Biochemist: Which surface of the target does the binder cover?

Structural biologist: Mainly a helical face with exposed nonpolar side chains, plus a neighbouring strand. The target is a HicB-like antitoxin domain-containing protein from Methanomicrobia, possibly just one domain of it, and the binder is a nanobody. All structures and effects on binding here are computed by a model, not measured.

Biochemist: Here are the sequences, numbered sequentially rather than by an antibody scheme.

Target: MSNLFISVDYCNSRYQRPIIFTALIREEAEGGYSIMSPELGVVSQGETIGEAKENIVEVVELYLESARDIGILEEVLADAGVDLKTVSDSIVLSEYVTTPLQASMA

Starting nanobody: DVQLQASGGGSVQAGGSLRLSCVASQNIAHFPVMGWYRQVPGSQRERVALILLGYTSVAGSVEGRFTISRDNAKNSIYLQMNNLKPEDSAVYYCRAAHMKVYWGQGTQVTVSS

Here is the predicted structure of the unmutated complex.
């Protein structure tokens, strides 16, 4: 599981607290990669894994900056599992583990 | 890729109104954020209005005069600009985040005294 680190200066102009969120990456059958953040519900894509990461970071940064400017950042982060009132060096949205599961199709 | 087509600019006398439109090439219902920015030559683009999760916001300098809205059926957002002032003269751009961050081509607004 890949974790991306984002410094969100606009979300906390007096403190730089990086936001750590989860990225799930999949290679597409037609080429390129899709990437998504399960905590934030943001999706992106790229021709390479590196590009996909850069794109989702850019989308996440604009999303969180806009949420702050509108005044709903605390709500958006709470929905992602974060309590801003807890003092920390970084904001970690979630910790995920992967586990293989099996289902059958008829 | 998303293409954003801004239109509705033009020349108007101070005190007049204009409505800008931005049409996206895809369904916008699930775009995390869209907005309007403006730029005068020699300056950075400045945020004018945002729409995110059904919430809207406008910059303080245009509060009470500008309104942002969305019509998902037309894949469009709008900027209604009332009581225009010469300092509102700029190139206006729409911006969206969906997969990437995109800019539309600008539309010129010129307000004369």
């Amino acid at each position: 599981m890949s974790n991306l680190f984002i410094s969100v200066d606009y979300c906390n102009s007096r403190y730089q607290r990086p936001i750590i969120f989860t990225a799930l990456i999949r290679e597409e059958a037609e080429g390129g990669y899709s990437i998504m953040s399960p905590e934030l519900g943001v999706v992106s894509q790229g021709e390479t894994i590196g590009e996909a990461k850069e794109n989702i970071v850019e989308v996440v940064e604009l999303y969180l900056e806009s949420a702050r400017d509108i005044g709903i950042l605390e709500e958006v982060l709470a929905d992602a599992g974060v309590d801003l009132k807890t003092v920390s060096d970084s904001i970690v949205l979630s910790e995920y583990v992967t586990t293989p599961l099996q289902a059958s199709m008829a | 890729d998303v293409q954003l087509q801004a239109s509705g600019g033009g020349s108007v006398q101070a005190g007049g109104s204009l409505r800008l439109s931005c049409v996206a090439s895809q369904n916008i219902a699930h775009f995390p954020v869209m907005g309007w920015y403006r730029q005068v030559p020699g300056s950075q683009r400045e945020r004018v209005a945002l729409i995110l999760l059904g919430y809207t916001s406008v910059a303080g300098s245009v509060e009470g005069r500008f309104t942002i809205s969305r019509d998902n059926a037309k894949n469009s957002i709008y900027l209604q600009m009332n009581n225009l002032k010469p300092e509102d003269s700029a190139v206006y751009y729409c911006r969206a985040a969906h997969m990437k961050v995109y800019w539309g081509q600008g539309t010129q607004v010129t307000v004369s005294s």

Each variant is compared with the parent, the best design so far. What does p.Leu52Lys do in the binder's CDR2?

Structural biologist: Leu52 rests against the target's Tyr63, Ser66, Ala67 and Ile70. The swap is predicted to destabilize the complex, and the model cannot place the variant reliably. A charge is probably unwelcome on this largely nonpolar patch.

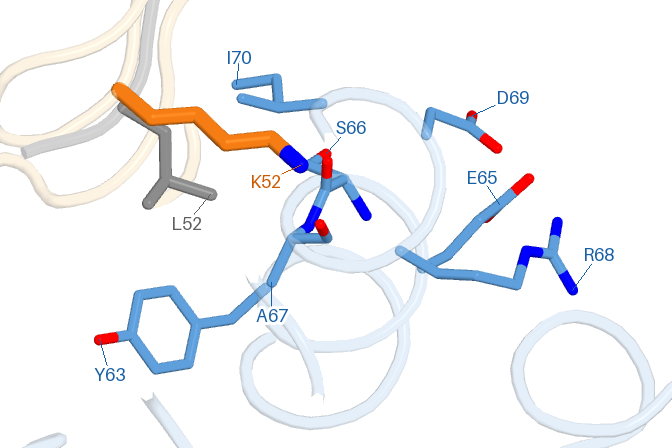
The p.Leu52Lys variant laid onto the parent's pose near target Tyr63, Ser66, Ala67 and Ile70, with the old side chain gray, the new one orange and target residues blue. In every panel, a dashed line is a polar contact in that particular model; a bond that most other predictions lack is treated as absent in the text.

Biochemist: What about p.Val33Arg, in CDR1?

Structural biologist: Val33 touches the target's Leu62. Predicted binding is weaker, with no trustworthy binding mode to inspect. Arginine may be too long and polar for a spot where a compact side chain meets the helix.

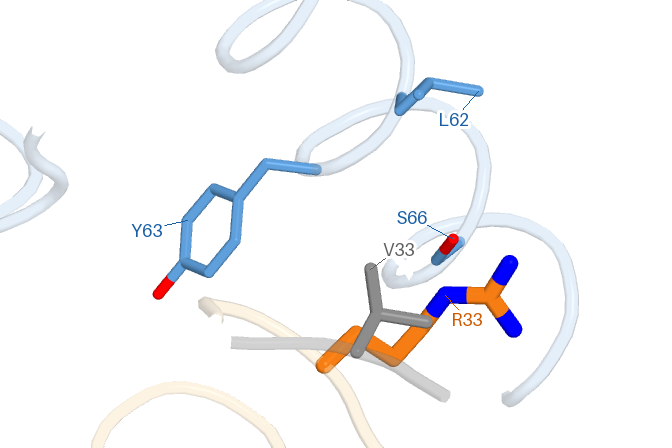
The p.Val33Arg swap beside target Leu62, Tyr63 and Ser66.

Biochemist: And p.Leu50Arg, in CDR2?

Structural biologist: Leu50 lies against the target's Ser66 and Ile70. This is predicted to destabilize the complex, and the docking becomes uncertain. Although the target's acidic Glu65 and Asp69 are nearby, I suspect that covering Ile70 with a nonpolar group is worth more than adding a charge.

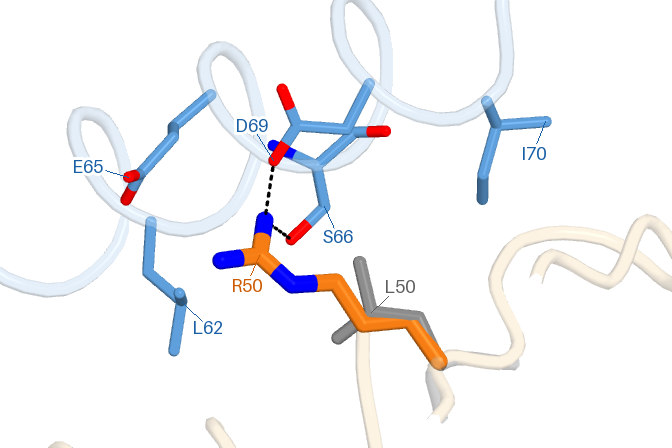
The p.Leu50Arg swap with target Glu65, Ser66, Asp69 and Ile70.

Biochemist: How does p.Leu53Thr fare in the same loop?

Structural biologist: Leu53 leans on the target's Tyr63. Predicted binding is about the same, so the parent stays. The shorter threonine makes no consistent contact with the target, which suggests that leucine contributes little here.

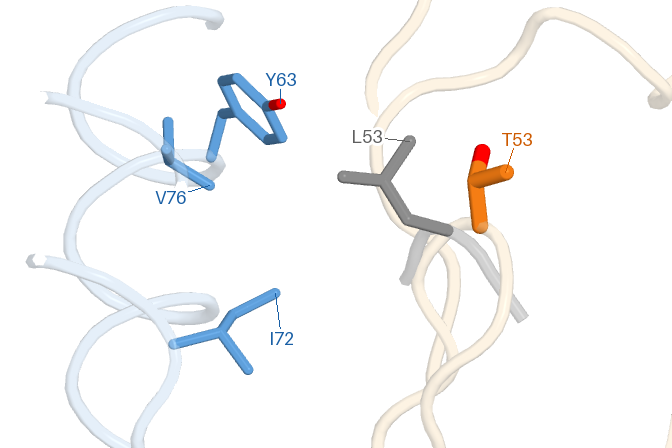
The p.Leu53Thr swap near target Tyr63, Ile72 and Val76.

Biochemist: In CDR3, what happens with p.Met99Leu?

Structural biologist: Met99 lies along the target's strand at Val43 and Ser44, with a backbone hydrogen bond to Ser44. The predicted stability of the complex hardly moves, and methionine is retained. Leucine preserves those interactions and also reaches the target's Gln45. Either nonpolar side chain seems adequate, perhaps because the hydrogen bond uses the main chain.

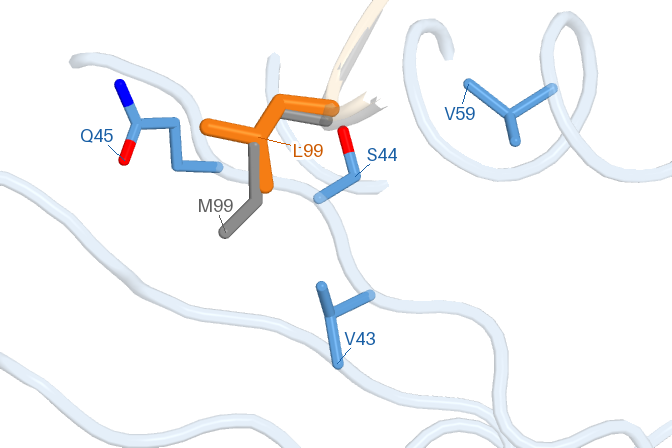
The p.Met99Leu swap alongside target Val43, Ser44 and Gln45.

Biochemist: And its neighbour, p.Lys100Met?

Structural biologist: Lys100 contacts the target's Asn55. Predicted binding is weaker, and the model settles on no dependable arrangement. Methionine keeps much of the length but removes the charge, which may suit this polar area near the target's Glu51. The parent shows no salt bridge there, however, so that is only a guess.

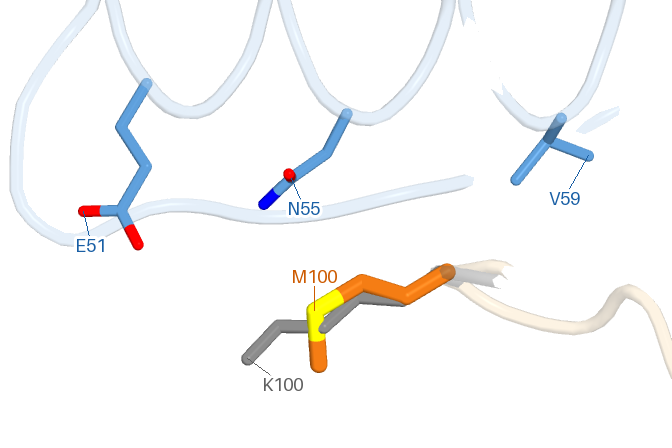
The p.Lys100Met swap near target Glu51, Asn55 and Val59.

Biochemist: What comes of p.Val101Thr?

Structural biologist: Val101, also in CDR3, touches the target's Glu58, Val59 and Leu62. Predicted binding is essentially unchanged, so valine stays. Threonine hydrogen-bonds to Glu58 and still meets Leu62 but loses Val59, while the binder's Val33 shifts from Leu62 to the target's Tyr63 and Ser66. The polar gain may simply offset the nonpolar loss.

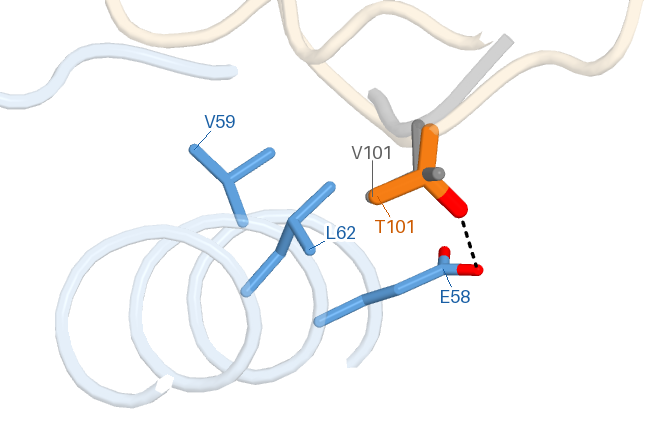
The p.Val101Thr swap with target Glu58, Val59 and Leu62.

Biochemist: How about p.Arg95Leu, at the start of CDR3?

Structural biologist: Arg95 sits against the target's Leu62. The swap is predicted to be roughly neutral and is not kept. Leucine meets the same residue, and the binder's Val33 moves from Leu62 to the target's Tyr63. Arginine's charge appears dispensable in this parent.

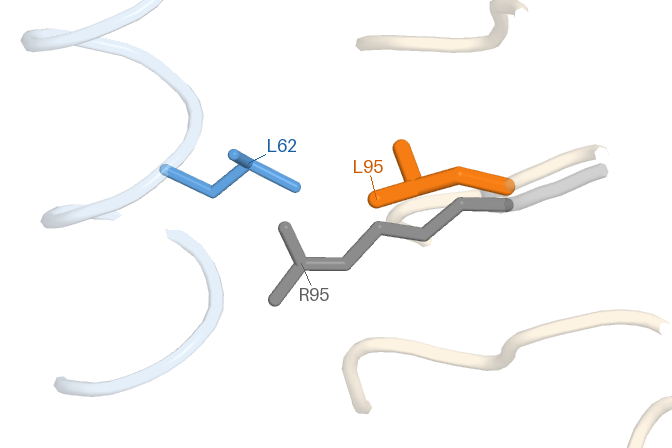
The p.Arg95Leu swap beside target Leu62.

Biochemist: What does p.Ala97Leu do in that loop?

Structural biologist: Ala97 only grazes the target's Val59 and Leu62. The swap is predicted to stabilize the complex, and this variant becomes the parent. Leucine nestles against Val59, Leu62 and Tyr63, probably filling nonpolar space that a methyl group leaves empty.

The surrounding interface adjusts too. The binder's Pro32, Val33 and Met99 gain contact with the target's Val42, Ser66 and Gln45, respectively. The binder's Val33 and Arg95 let go of Leu62, and its Tyr55 leaves the target's Ile70.

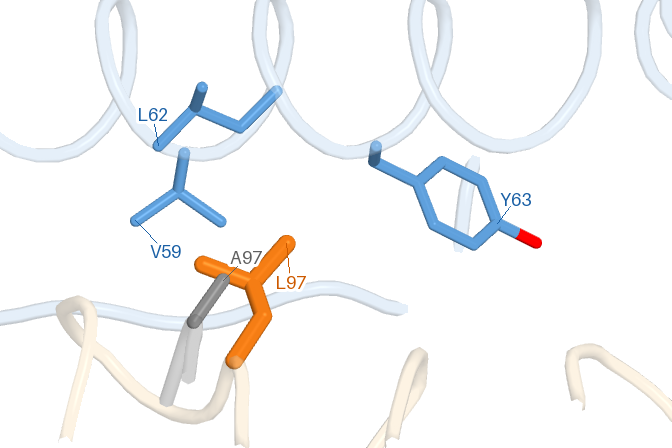
The p.Ala97Leu swap with target Val59, Leu62 and Tyr63.

Biochemist: With Leu97 in place, what about p.Tyr55Phe in CDR2?

Structural biologist: Tyr55 rests on the target's Ile72. Predicted binding is weaker, so tyrosine stays. Phenylalanine touches the same residue, leaving the contacts no help in explaining the difference. The missing hydroxyl might matter for solvation or for the polar surroundings near the target's Glu75.

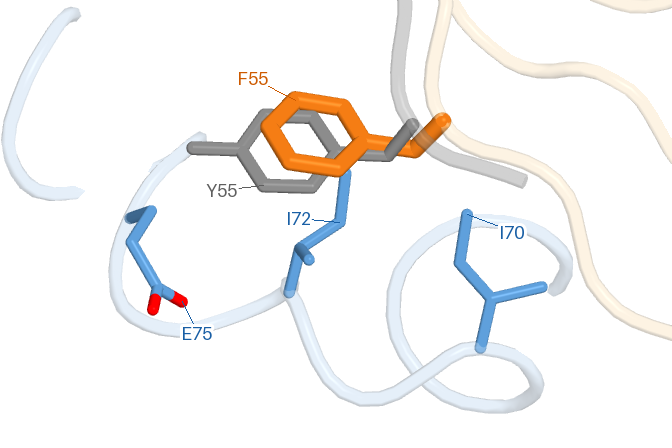
The p.Tyr55Phe swap near target Ile70, Ile72 and Glu75.

Biochemist: And p.Leu52Ala?

Structural biologist: Leu52 still covers the target's Tyr63, Ser66, Ala67 and Ile70. Predicted binding stays about level, and the parent is unchanged. Alanine merely brushes the target's Ile70 and Ile72, so considerable contact disappears at little cost. Taken with the lysine result, this suggests that avoiding a long, charged side chain matters more here than having leucine's bulk.

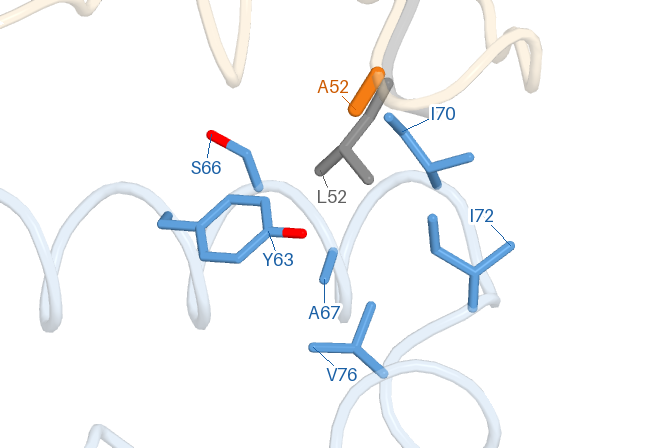
The p.Leu52Ala swap amid target Tyr63, Ser66, Ala67, Ile70 and Ile72.

Biochemist: What is the effect of p.Leu97Ile?

Structural biologist: Leu97 contacts the target's Val59, Leu62 and Tyr63. Its isomer is predicted to destabilize the complex, so leucine remains. Isoleucine holds on to Leu62 alone. It branches closer to the backbone, which probably keeps it from spreading across the patch as leucine does.

Elsewhere, the binder's Pro32 and Met99 lose the target's Val42 and Val43, respectively, and its Leu53 gains the target's Gly41. Framework Arg47 exchanges its salt bridge with the target's Asp69 for a hydrogen bond to that residue's backbone and a contact with Ile70.

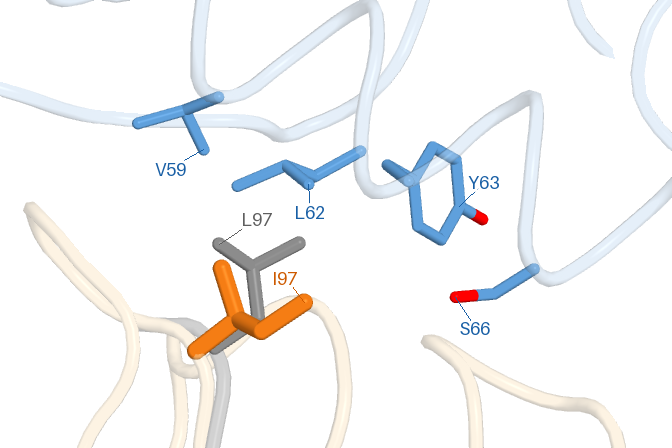
The p.Leu97Ile swap with target Val59, Leu62, Tyr63 and Ser66.

Biochemist: How does p.Leu53Arg turn out?

Structural biologist: In this parent, Leu53 only skims the target's Tyr63 and Val76. Predicted binding is stronger, and the variant takes over as parent. Arginine hydrogen-bonds to Tyr63, lies against Val76 and forms a salt bridge with the target's Asp79. The binder's Tyr55 also gains a hydrogen bond to the target's Glu75. A long hydrogen-bond donor seems to reach partners that leucine and threonine cannot use.

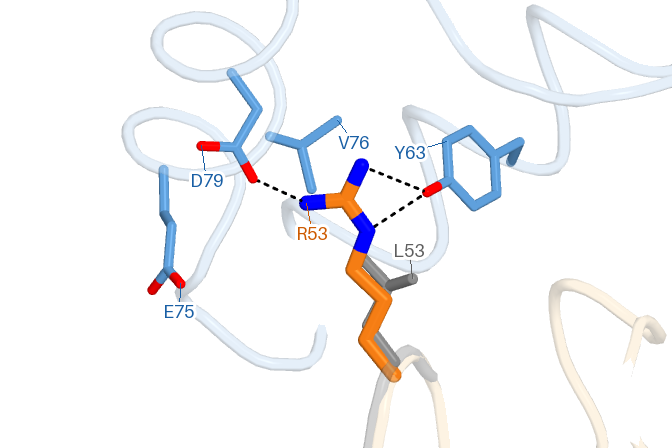
The p.Leu53Arg swap near target Tyr63, Glu75, Val76 and Asp79.

Biochemist: Next to Arg53, what does p.Leu52Val do?

Structural biologist: Leu52 has its familiar footprint on the target's Tyr63, Ser66, Ala67 and Ile70. The swap is predicted to stabilize the complex and is carried forward. Valine keeps that footprint and adds the target's Ile72. It may fit more snugly than leucine while covering surface that alanine misses.

The binder's Arg53 now lies against Tyr63 but loses its salt bridge to Asp79, and Tyr55 loses its hydrogen bond to Glu75. Neither polar link therefore looks essential.

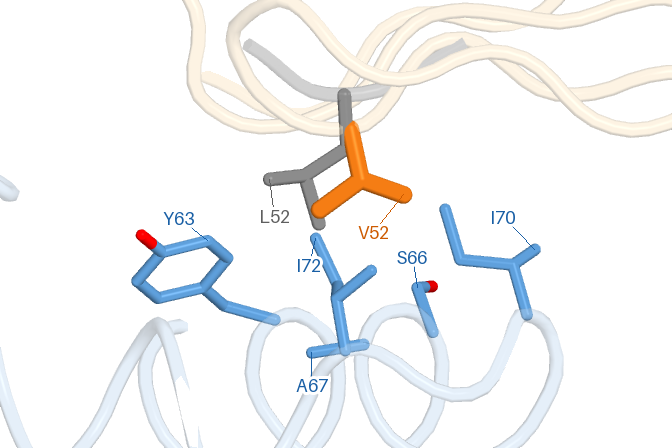
The p.Leu52Val swap with target Tyr63, Ser66, Ala67, Ile70 and Ile72.

Biochemist: What about p.Arg53Phe?

Structural biologist: Besides resting on the target's Tyr63, Arg53 now hydrogen-bonds to it and to the backbone of the target's Leu40 and Gly41. Predicted binding is weaker with phenylalanine, so arginine stays. The ring still meets Tyr63 but cannot make those hydrogen bonds, which is the likely cost. A new main-chain hydrogen bond between the binder's Met99 and the target's Val43 apparently does not compensate.

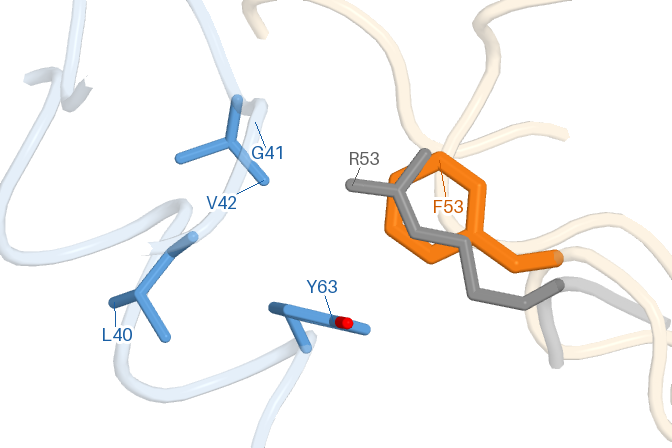
The p.Arg53Phe swap beside target Leu40, Gly41, Val42 and Tyr63.

Biochemist: And p.Val101Glu?

Structural biologist: In this parent, Val101 makes only glancing contact with the target's Leu62. The swap leaves predicted binding much the same and is not adopted. Glutamate lies against Leu62, and the binder's Arg95 gains a hydrogen bond to the target's Ser66. Since valine, threonine and glutamate are all tolerated, this position is probably peripheral.

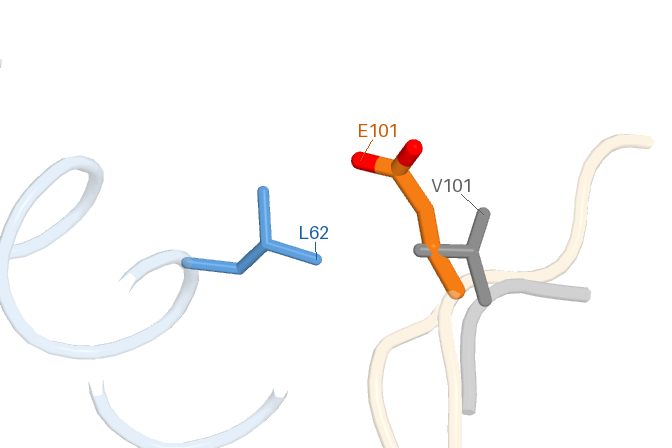
The p.Val101Glu swap next to target Leu62.

Biochemist: Which design is best overall?

Structural biologist: The one combining p.Ala97Leu, p.Leu53Arg and p.Leu52Val. Its predicted binding is far stronger than the starting nanobody's, and its interface is modelled with confidence.

Final nanobody: DVQLQASGGGSVQAGGSLRLSCVASQNIAHFPVMGWYRQVPGSQRERVALIVRGYTSVAGSVEGRFTISRDNAKNSIYLQMNNLKPEDSAVYYCRALHMKVYWGQGTQVTVSS

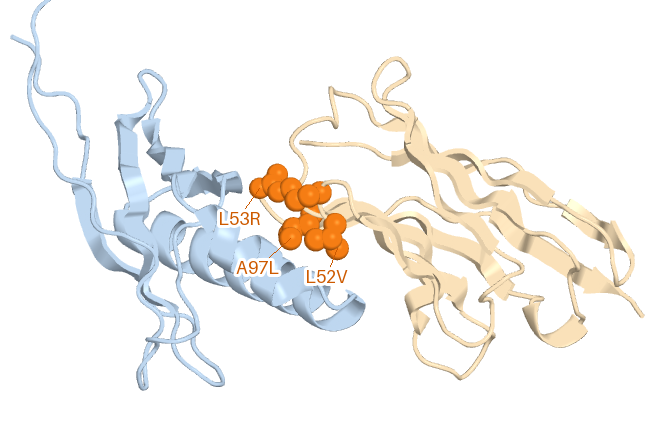
The whole final complex, with the target pale blue, the binder pale orange and the side chains that differ from the start as orange spheres.

Biochemist: So what does this target want from a binder?

Structural biologist: The predictions favor well-fitted nonpolar side chains along the helical face. The binder's Leu97 covers the target's Val59, Leu62 and Tyr63, while a compact Val52 spans Tyr63, Ser66, Ala67, Ile70 and Ile72. The binder's Pro32 and Val33 also meet Tyr63, its Leu50 and Ser57 meet Ile70, and its Tyr55 meets Ile72.

Around that core, they favor a long hydrogen-bond donor at binder position 53, with arginine reaching the target's Tyr63 and the Leu40–Gly41 backbone. Methionine or leucine at 99 follows the target's strand and bonds through the backbone to Ser44. The binder's Arg47 pairs with the target's Asp69, though no variant tests it directly. Binder positions 95 and 101 appear permissive.

On the binder, the predictions argue against long, positively charged side chains at 33, 50 and 52, isoleucine or alanine in place of Leu97, methionine in place of Lys100, and phenylalanine at 53 or 55.